# Mutating an antibody Fv against phage phiEF24C virion protein 6

The target is virion protein 6 of Enterococcus phage phiEF24C: MNYPKREKVVEVSLASGTYSVFPRRLGVTTNDAMSIVNGAMKGAELPMIPVHKLADRDSELTYVNAFQIQTATENIVDVPERITSLYTKPEDETPEDEEVRLGTINNYFSLR

The starting Fv, with heavy (H:) and light (L:) chains each numbered sequentially, is: VH: EVQLVQSGAEVKKPGSSVKVSCKASGYTYSYYFIHWVRQAPGQGLEWIGEIFFFTGSTKYNQKFKDRATLTVDKSTSTAYMELSSLRSEDTAVYYCARSELFVEGKPFGVWGQGTLVTVSS VL: DIQMTQSPSSVSASVGDRVTITCKASQSISNYLAWYQQKPGKSPKLLIYKAGILQSGVPSRFSDSGSGTDFTLTISSLQPEDFATYFCQQTLSLPFTFGGGTKVEIK

Co-folded model of the target and the binder:
Amino acid sequence: MNYPKREKVVEVSLASGTYSVFPRRLGVTTNDAMSIVNGAMKGAELPMIPVHKLADRDSELTYVNAFQIQTATENIVDVPERITSLYTKPEDETPEDEEVRLGTINNYFSLR
Amino acid sequence: EVQLVQSGAEVKKPGSSVKVSCKASGYTYSYYFIHWVRQAPGQGLEWIGEIFFFTGSTKYNQKFKDRATLTVDKSTSTAYMELSSLRSEDTAVYYCARSELFVEGKPFGVWGQGTLVTVSS
Amino acid sequence: DIQMTQSPSSVSASVGDRVTITCKASQSISNYLAWYQQKPGKSPKLLIYKAGILQSGVPSRFSDSGSGTDFTLTISSLQPEDFATYFCQQTLSLPFTFGGGTKVEIK
């Protein structure tokens, strides 16, 4: 299986820092994710949106007030090394260890 | 509380199309998916596709990609599934089901009552 | 596509029995599994999702266990309203796929 080394995100900037929305994790397109953020910033939907504190899909979610977002931009971020290091099959890997390794990769890219 | 109400049963001839509606009630929030699932008599469940209600973005089971069309009408809070080039094996109950964008695991938490589509000559 | 295999296809049981149903995925789905109950002539009803989260309003006699490829649904003490068909579903990747179902019948 050909696993990605980078993925698209929507980065939102607030005075407190930069946060990430991962469209693929939500099961939406990047355009959908931008539409969600833009809609919330304009008061079209709920103003509190869940975002990741780091450019990492497994980082803790926090909710931000969309009215305090200064910018929302599409960007590309690296997949964390803890995941990309799993792309290389170890020598003499058992079937059980292979299942754990591939499962970890697939869980990182799954719908959450 | 959200409810999904589907259109009534349909009898169709082979080669024709059917369009099933799924109306959401109690809705004040548009960040959800509508999924379409069918069940042939005495059979299991088969996922046809999904539509993100807010943007209309769709994803299809490749089995149905060439024949199924999912749409939404935001003004009436209604989702539609159209299935074309109908065959007798398309006879089934068609369900719509809702999952929330921000609920982990994408469970189908609310289901419509089902719409029986019978295809016979 | 991820195939979901349920067993048994049916089980005969009495009220008060402990019933277990298994579901096996053709590849790891982590904990992205849901269970549904369906009574004749009715739509499916969500019981459990993310392999462990009980849907609101579902009785505590329903539980599940497992991760990866092997999952079980347990009804700790079968009640008359639990005679139904049960389906598992994976929600890890598209297309979402269901198990073939397990019918729980009166013995």
């Amino acid at each position: 299986m050909n696993y990605p080394k980078r993925e698209k995100v929507v980065e939102v900037s607030l005075a407190s820092g930069t946060y990430s929305v991962f469209p693929r994790r939500l099961g939406v397109t990047t355009n959908d994710a931008m539409s969600i953020v833009n809609g919330a910033m304009k008061g079209a939907e709920l103003p509190m949106i869940p975002v990741h504190k780091l450019a990492d899909r497994d980082s803790e979610l926090t909710y931000v007030n969309a009215f305090q977002i200064q910018t929302a931009t599409e960007n590309i971020v690296d997949v964390p090394e803890r995941i990309t290091s799993l792309y290389t099959k170890p020598e003499d890997e058992t079937p059980e260890d292979e299942e754990v390794r591939l499962g970890t990769i697939n869980n990182y890219f799954s719908l959450r | 509380e959200v409810q999904l109400v589907q259109s009534g049963a349909e009898v169709k001839k082979p080669g024709s199309s059917v369009k099933v509606s799924c109306k959401a009630s109690g809705y004040t929030y548009s960040y959800y998916f509508i999924h379409w699932v069918r069940q042939a008599p005495g059979q299991g469940l088969e996922w046809i596709g999904e539509i993100f209600f807010f943007t209309g973005s769709t994803k299809y089971n490749q089995k149905f990609k060439d024949r199924a069309t999912l749409t939404v009408d935001k003004s009436t809070s209604t989702a539609y599934m159209e299935l074309s080039s109908l065959r007798s094996e398309d006879t089934a109950v068609y369900y719509c089901a809702r999952s929330e964008l921000f609920v982990e695991g994408k469970p189908f938490g609310v289901w419509g009552q089902g719409t029986l589509v019978t295809v016979s000559s | 596509d991820i195939q979901m295999t349920q067993s048994p296809s049916s089980v005969s049981a009495s009220v008060g029995d402990r019933v277990t149903i298994t579901c096996k995925a053709s590849q790891s789905i982590s904990n992205y599994l849901a269970w549904y109950q369906q009574k004749p002539g009715k739509s499916p009803k969500l019981l459990i999702y993310k392999a462990g989260i009980l849907q609101s309003g579902v009785p505590s006699r329903f539980s599940d266990s497992g991760s990866g490829t092997d999952f079980t649904l347990t009804i700790s003490s079968l009640q008359p309203e639990d005679f139904a068909t049960y389906f598992c579903q994976q929600t890890l990747s598209l297309p979402f796929t269901f198990g073939g179902g397990t019918k729980v019948e009166i013995k």

All structures and binding outcomes here are computed predictions, not measurements.

## Round 1

Is predicted binding diminished in the H:Y29L/L:L92T variant?

No, it is enhanced, and this becomes the running best. H:Tyr29 rests against target Leu46, which the leucine only grazes. L:Thr92 keeps its predecessor's contact with target Ser110 and adds a backbone hydrogen bond to Leu111, although L:Tyr32 loses its bond to Ser110. Either mutation could account for the gain.

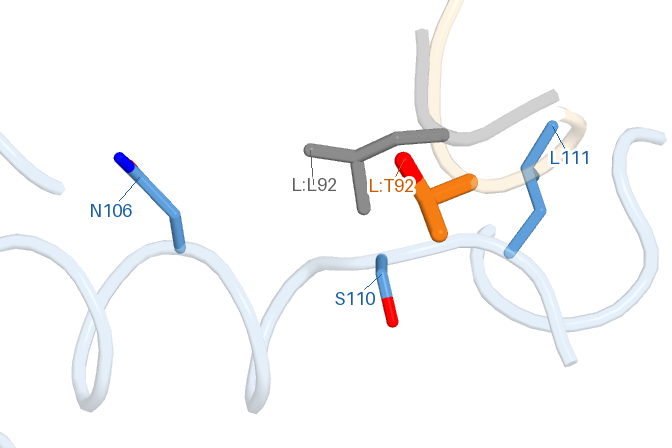
L:L92T beside target Ser110 and Leu111, with the old side chain gray, the new one orange and target residues blue. Dashes in these pictures mark polar contacts in a single prediction; the text goes by what most predictions agree on, which may be fewer bonds.

## Round 2

Is the modelled effect of H:L29H/L:T92M on affinity enhancing, neutral or detrimental?

Detrimental, so both are dropped. H:His29 gains packing against target Leu46. The longer L:Met92 reaches target Asn106 but gives up the backbone bond to Leu111. The added contacts apparently do not compensate, though neither mutation can be singled out.

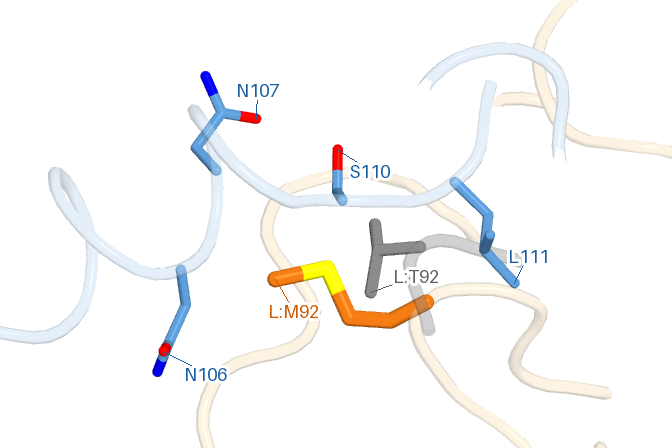
L:T92M with target Asn106, Ser110 and Leu111.

## Round 3

What binding outcome is predicted for L:S93Y?

Impaired binding, so the serine stays. L:Ser93 only brushes target Leu111, and there may be no room for a ring. The tyrosine variant cannot be placed reliably, so no contacts confirm this.

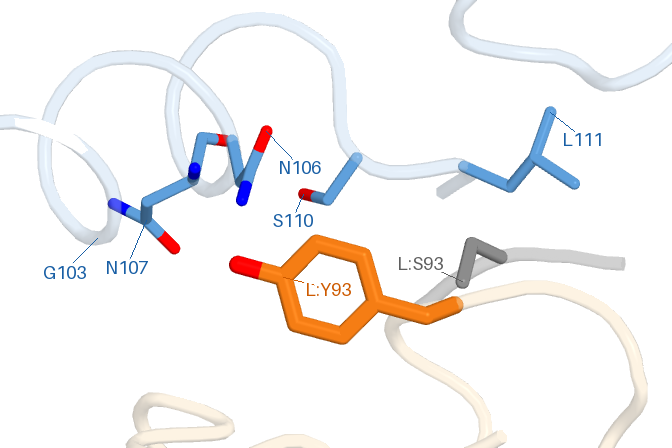
L:S93Y near target Asn107, Ser110 and Leu111.

## Round 4

Is H:F54V/H:L101W a good or bad idea for predicted binding?

A bad one: it drops sharply, and the pair is discarded. H:Phe54 lies against Ser35 and Ile36 on a target helix, and H:Leu101 against target Leu26. The variant's structure is uncertain, but shrinking one hydrophobic side chain may leave a gap, while enlarging the other may cause crowding.

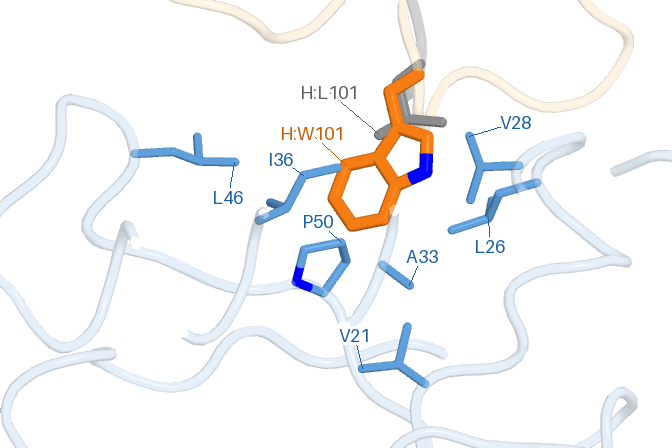
H:L101W among target Leu26, Val28 and Ile36.

## Round 5

Is the H:L29Y/L:T92I variant expected to bind worse than the running best?

No, about the same, and it is not adopted. The restored H:Tyr29 meets target Leu46 again. L:Ile92 still touches target Ser110 but loses the backbone bond to Leu111, while L:Tyr32 gains hydrogen bonds to both. These changes may cancel, and isoleucine's beta-branched shape may make it a fair substitute for threonine.

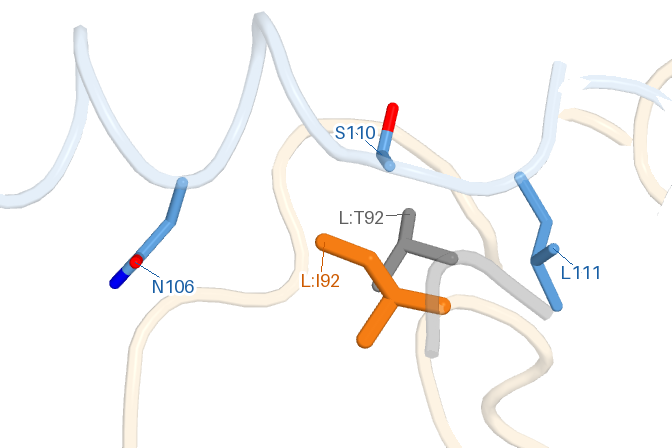
L:T92I beside target Asn106, Ser110 and Leu111.

## Round 6

Does predicted binding survive L:S30Q/L:Y32S intact?

Yes, and it improves, so both are carried forward. L:Ser30 hydrogen-bonds to target Asn107, whereas the longer glutamine lies along Asn107 and bonds to Ser110. Replacing L:Tyr32 removes its contact with target Arg112, and H:Gly105 gains a backbone hydrogen bond to that arginine. Losing the ring may let the heavy-chain loop approach, though the two mutations' effects cannot be separated.

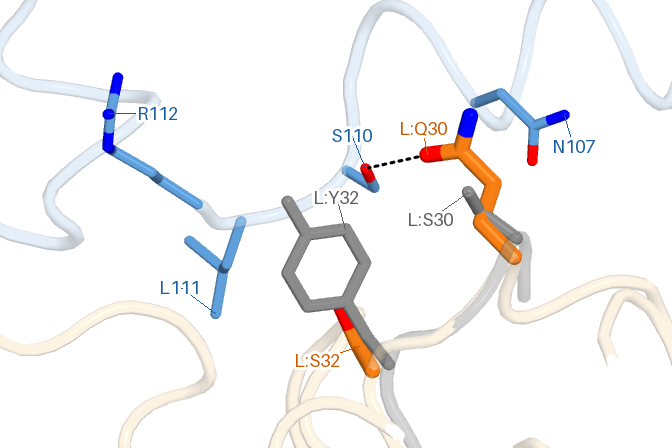
L:S30Q/L:Y32S with target Asn107, Ser110, Leu111 and Arg112.

## Round 7

Does H:F33Y/H:F102W diminish modelled binding?

Yes, greatly, and both phenylalanines stay. H:Phe33 contacts target Val28, and H:Phe102 sits against target Leu26 and Pro50. These nonpolar surfaces may not accept an added hydroxyl or a larger ring, but there is no dependable structure to show which.

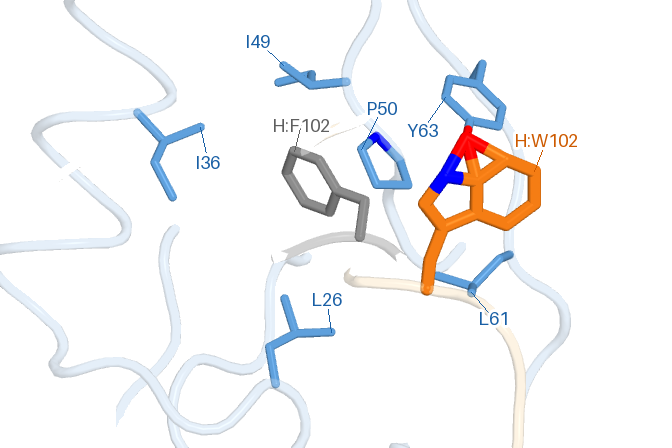
H:F102W near target Leu26, Ile49 and Pro50.

## Round 8

How does H:T55L/H:F102V rate for predicted affinity: enhancing, neutral or detrimental?

Strongly detrimental, so the running best stands. Leucine lacks the hydroxyl with which H:Thr55 can hydrogen-bond to target Asp32, and valine may not span target Leu26 and Pro50 as H:Phe102 does. Both explanations are inferences, since the variant's placement is unresolved.

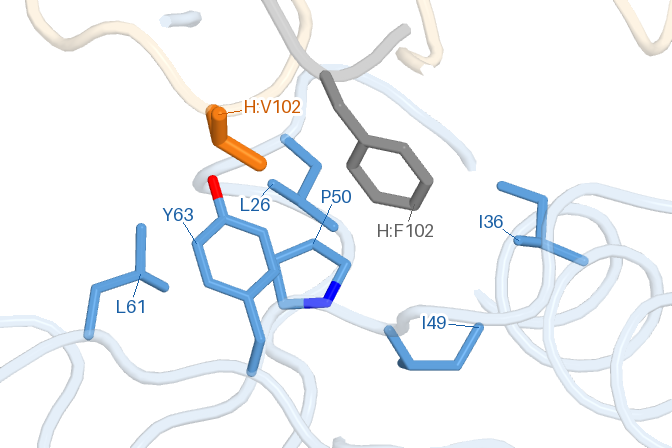
H:F102V near target Leu26, Ile49 and Pro50.

## Round 9

What happens to computed binding with H:S30H/H:L101Y?

It is severely impaired, and neither is kept. H:Ser30 only skims target Glu45, while H:Leu101 presses against target Leu26. The new contacts cannot be assigned, but a second large loss with an aromatic replacing H:Leu101 casts suspicion on that position.

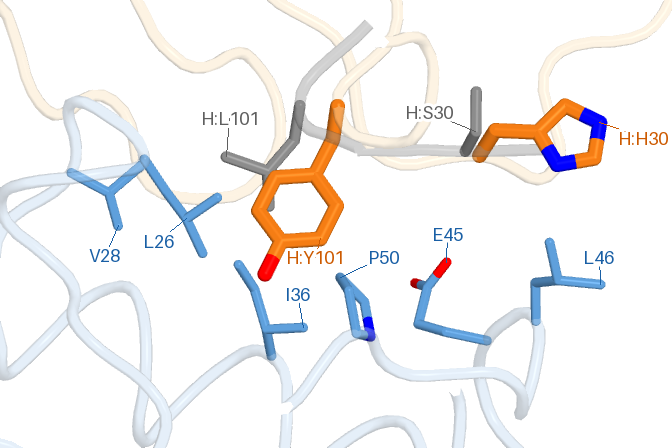
H:S30H/H:L101Y with target Leu26, Ile36 and Glu45.

## Round 10

Does H:Y31R help or hurt predicted binding?

Neither, really: it holds steady, and tyrosine stays. Both residues lie against target Ile36 and Glu45. Arginine exchanges the hydrogen bond to Ile36's backbone for one to Leu46's and adds a salt bridge to Glu45. The cost of desolvating those charges, or L:Lys50 now sitting near the positive target Arg112, may offset the gain.

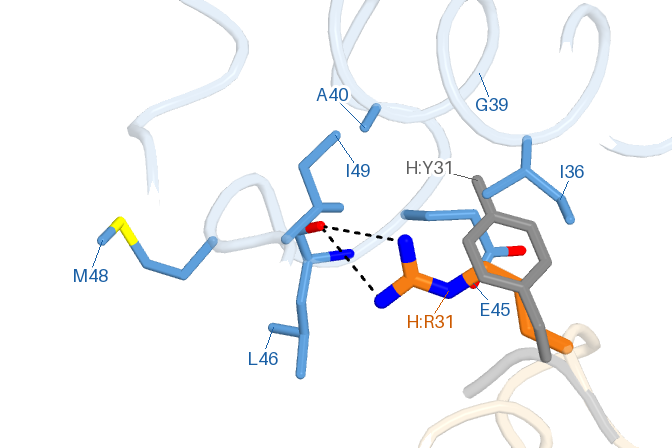
H:Y31R beside target Ile36, Glu45 and Leu46.

## Round 11

Is the Fv predicted to bind worse after H:L101F than the running best does?

Yes, far worse, so leucine is retained. No trustworthy structure shows what replaces its contact with target Leu26, but this mutation alone is enough for the loss. Together with the tryptophan and tyrosine results, it suggests a site too tight for an aromatic ring, however hydrophobic.

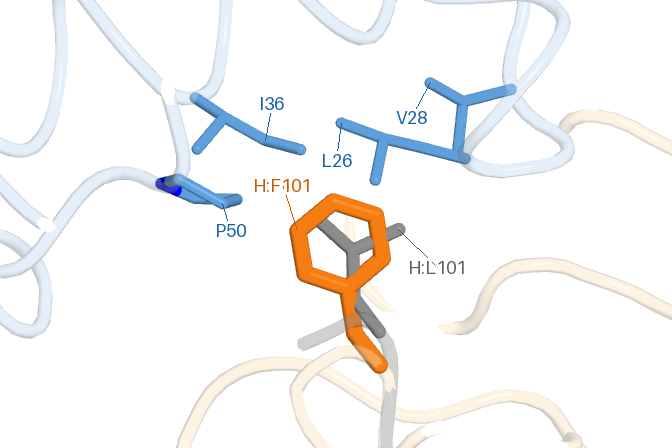
H:L101F among target Leu26, Val28, Ile36 and Pro50.

## Round 12

Does modelled binding come through H:Y31W intact?

Yes, and it strengthens, giving a new running best. Tryptophan gives up tyrosine's hydrogen bond to the backbone of target Ile36, but keeps the packing on Ile36 and Glu45 and extends it to Ala40 and Ile49. Covering this largely nonpolar patch seems to be worth more than the bond.

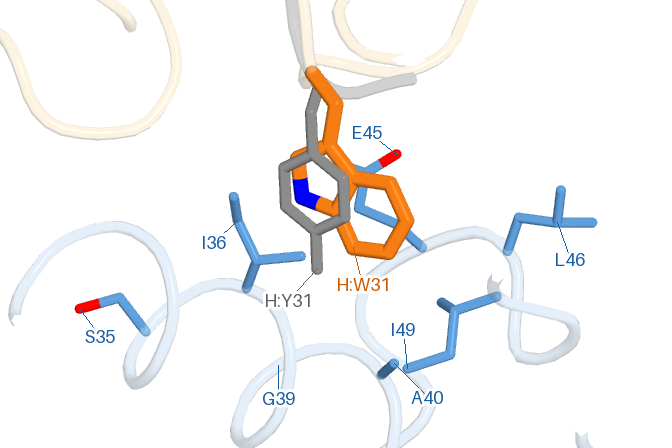
H:Y31W with target Ile36, Ala40, Glu45 and Ile49.

## Round 13

Is expected binding reduced in the H:W31Y/L:T92F variant?

Yes, and the pair is set aside. H:Tyr31 recovers its hydrogen bond but loses target Ala40 and Ile49. L:Phe92 keeps the backbone bond to target Leu111 and adds contacts with Asn106 and Asn107. Removing the tryptophan could explain the decline by itself, so phenylalanine's effect is unclear.

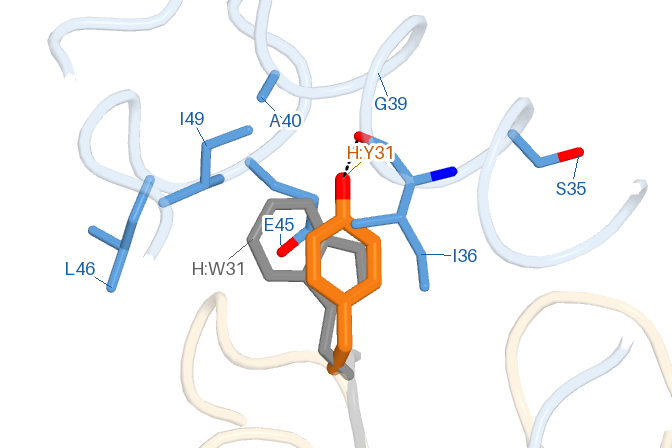
H:W31Y with target Ile36, Ala40, Glu45 and Ile49.

## Round 14

Is H:F54N/L:Q30T enhancing, neutral or detrimental to computed affinity?

Slightly detrimental, and it is not kept. H:Asn54 trades the ring's packing on target Ser35 and Ile36 for a hydrogen bond to Glu45. L:Thr30 bonds to target Asn107 where glutamine reaches Ser110. The new polar contacts may replace most of what is lost.

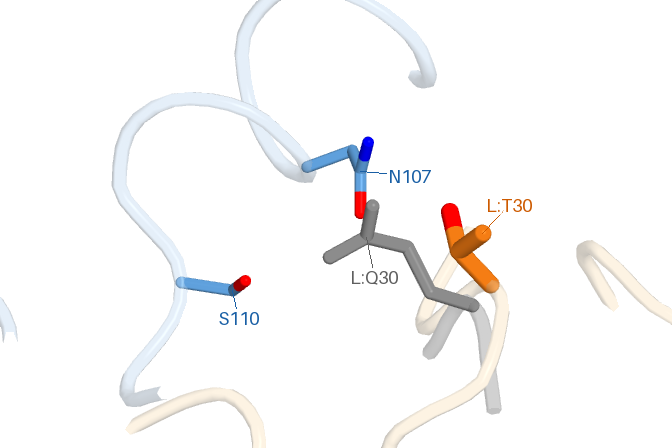
L:Q30T beside target Asn107 and Ser110.

## Round 15

How is binding predicted to respond to H:L101V/L:T92S?

It is essentially unchanged, and the running best stays. H:Val101 holds target Leu26 but loses Ile36, which H:Phe102 picks up. L:Ser92 loses the packing on target Ser110 yet preserves the backbone bond to Leu111. Both positions appear to tolerate a little trimming.

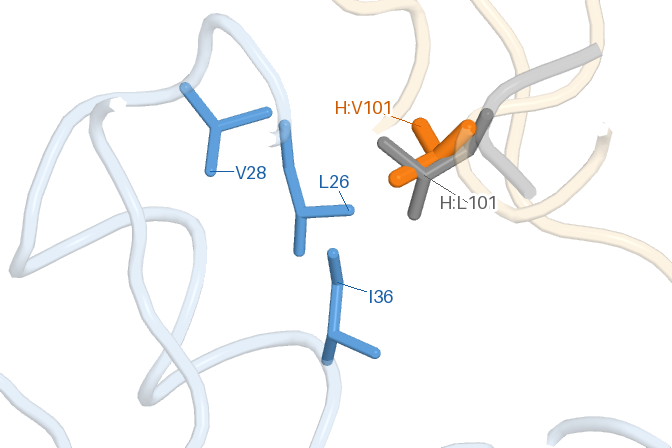
H:L101V among target Leu26, Val28 and Ile36.

## Round 16

Is H:S57R/H:E104Y a good or bad move for modelled binding?

A bad one: it falls, and both are rejected. H:Arg57 replaces serine's hydrogen bond to target Asp32 with a salt bridge and touches Thr29. H:Tyr104 spreads over target Arg25, Leu26, Leu61 and Arg112 but forfeits glutamate's salt bridge to Arg112. That loss may be responsible, as may H:Phe33 losing contact with target Gly27 and Val28.

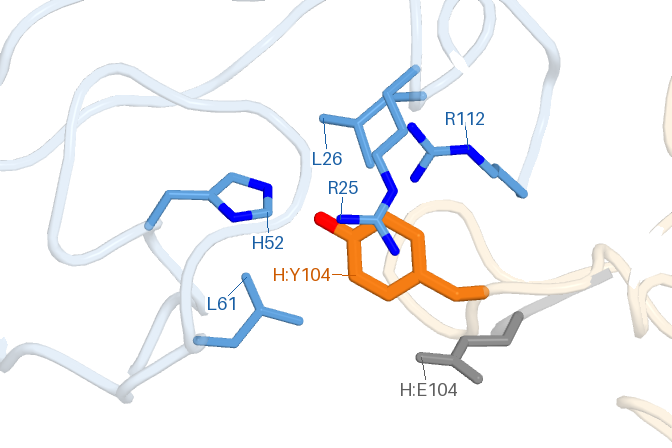
H:E104Y with target Arg25, Leu26, Leu61 and Arg112.

## The resulting design and the target's preferences

The best design carries H:Y29L/H:Y31W/L:S30Q/L:Y32S/L:L92T and is predicted to bind far better than the start, with moderate confidence in its modelled interface.

Its sequence is: VH: EVQLVQSGAEVKKPGSSVKVSCKASGYTLSWYFIHWVRQAPGQGLEWIGEIFFFTGSTKYNQKFKDRATLTVDKSTSTAYMELSSLRSEDTAVYYCARSELFVEGKPFGVWGQGTLVTVSS VL: DIQMTQSPSSVSASVGDRVTITCKASQSIQNSLAWYQQKPGKSPKLLIYKAGILQSGVPSRFSDSGSGTDFTLTISSLQPEDFATYFCQQTTSLPFTFGGGTKVEIK

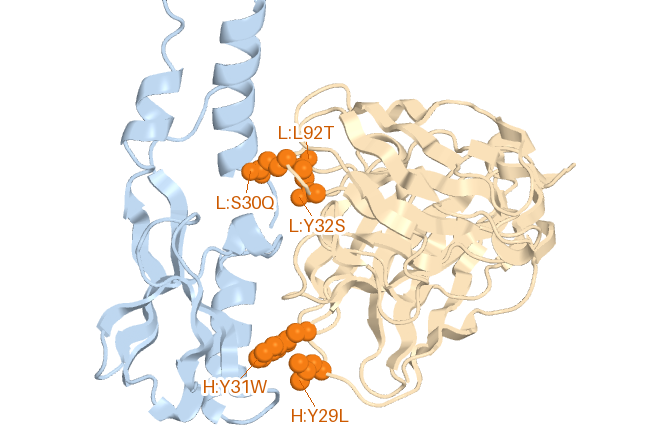
The final complex, with the target pale blue, the binder pale orange and the side chains changed from the start as orange spheres.

The predictions favor a closely fitted hydrophobic core, with H:Phe33, H:Phe52, H:Phe54, H:Leu101 and H:Phe102 covering target Leu26, Val28, Ile36 and Pro50. The clearest preferences are for a modest aliphatic side chain at H:101 and a broad tryptophan ring at H:31.

Around that core, they favor keeping polar partners: H:Thr55 and H:Ser57 for target Asp32, H:Glu104 for target Arg112, and L:Gln30, accompanied by the small L:Ser32, for target Asn107 and Ser110. Small or beta-branched residues seem to suit L:92. These preferences are less certain, because they rest on paired mutations.

The predictions argue against aromatics at H:101 and tyrosine at L:93, and more tentatively against resizing H:Phe102. Extra contacts or a new salt bridge do not by themselves ensure better predicted binding.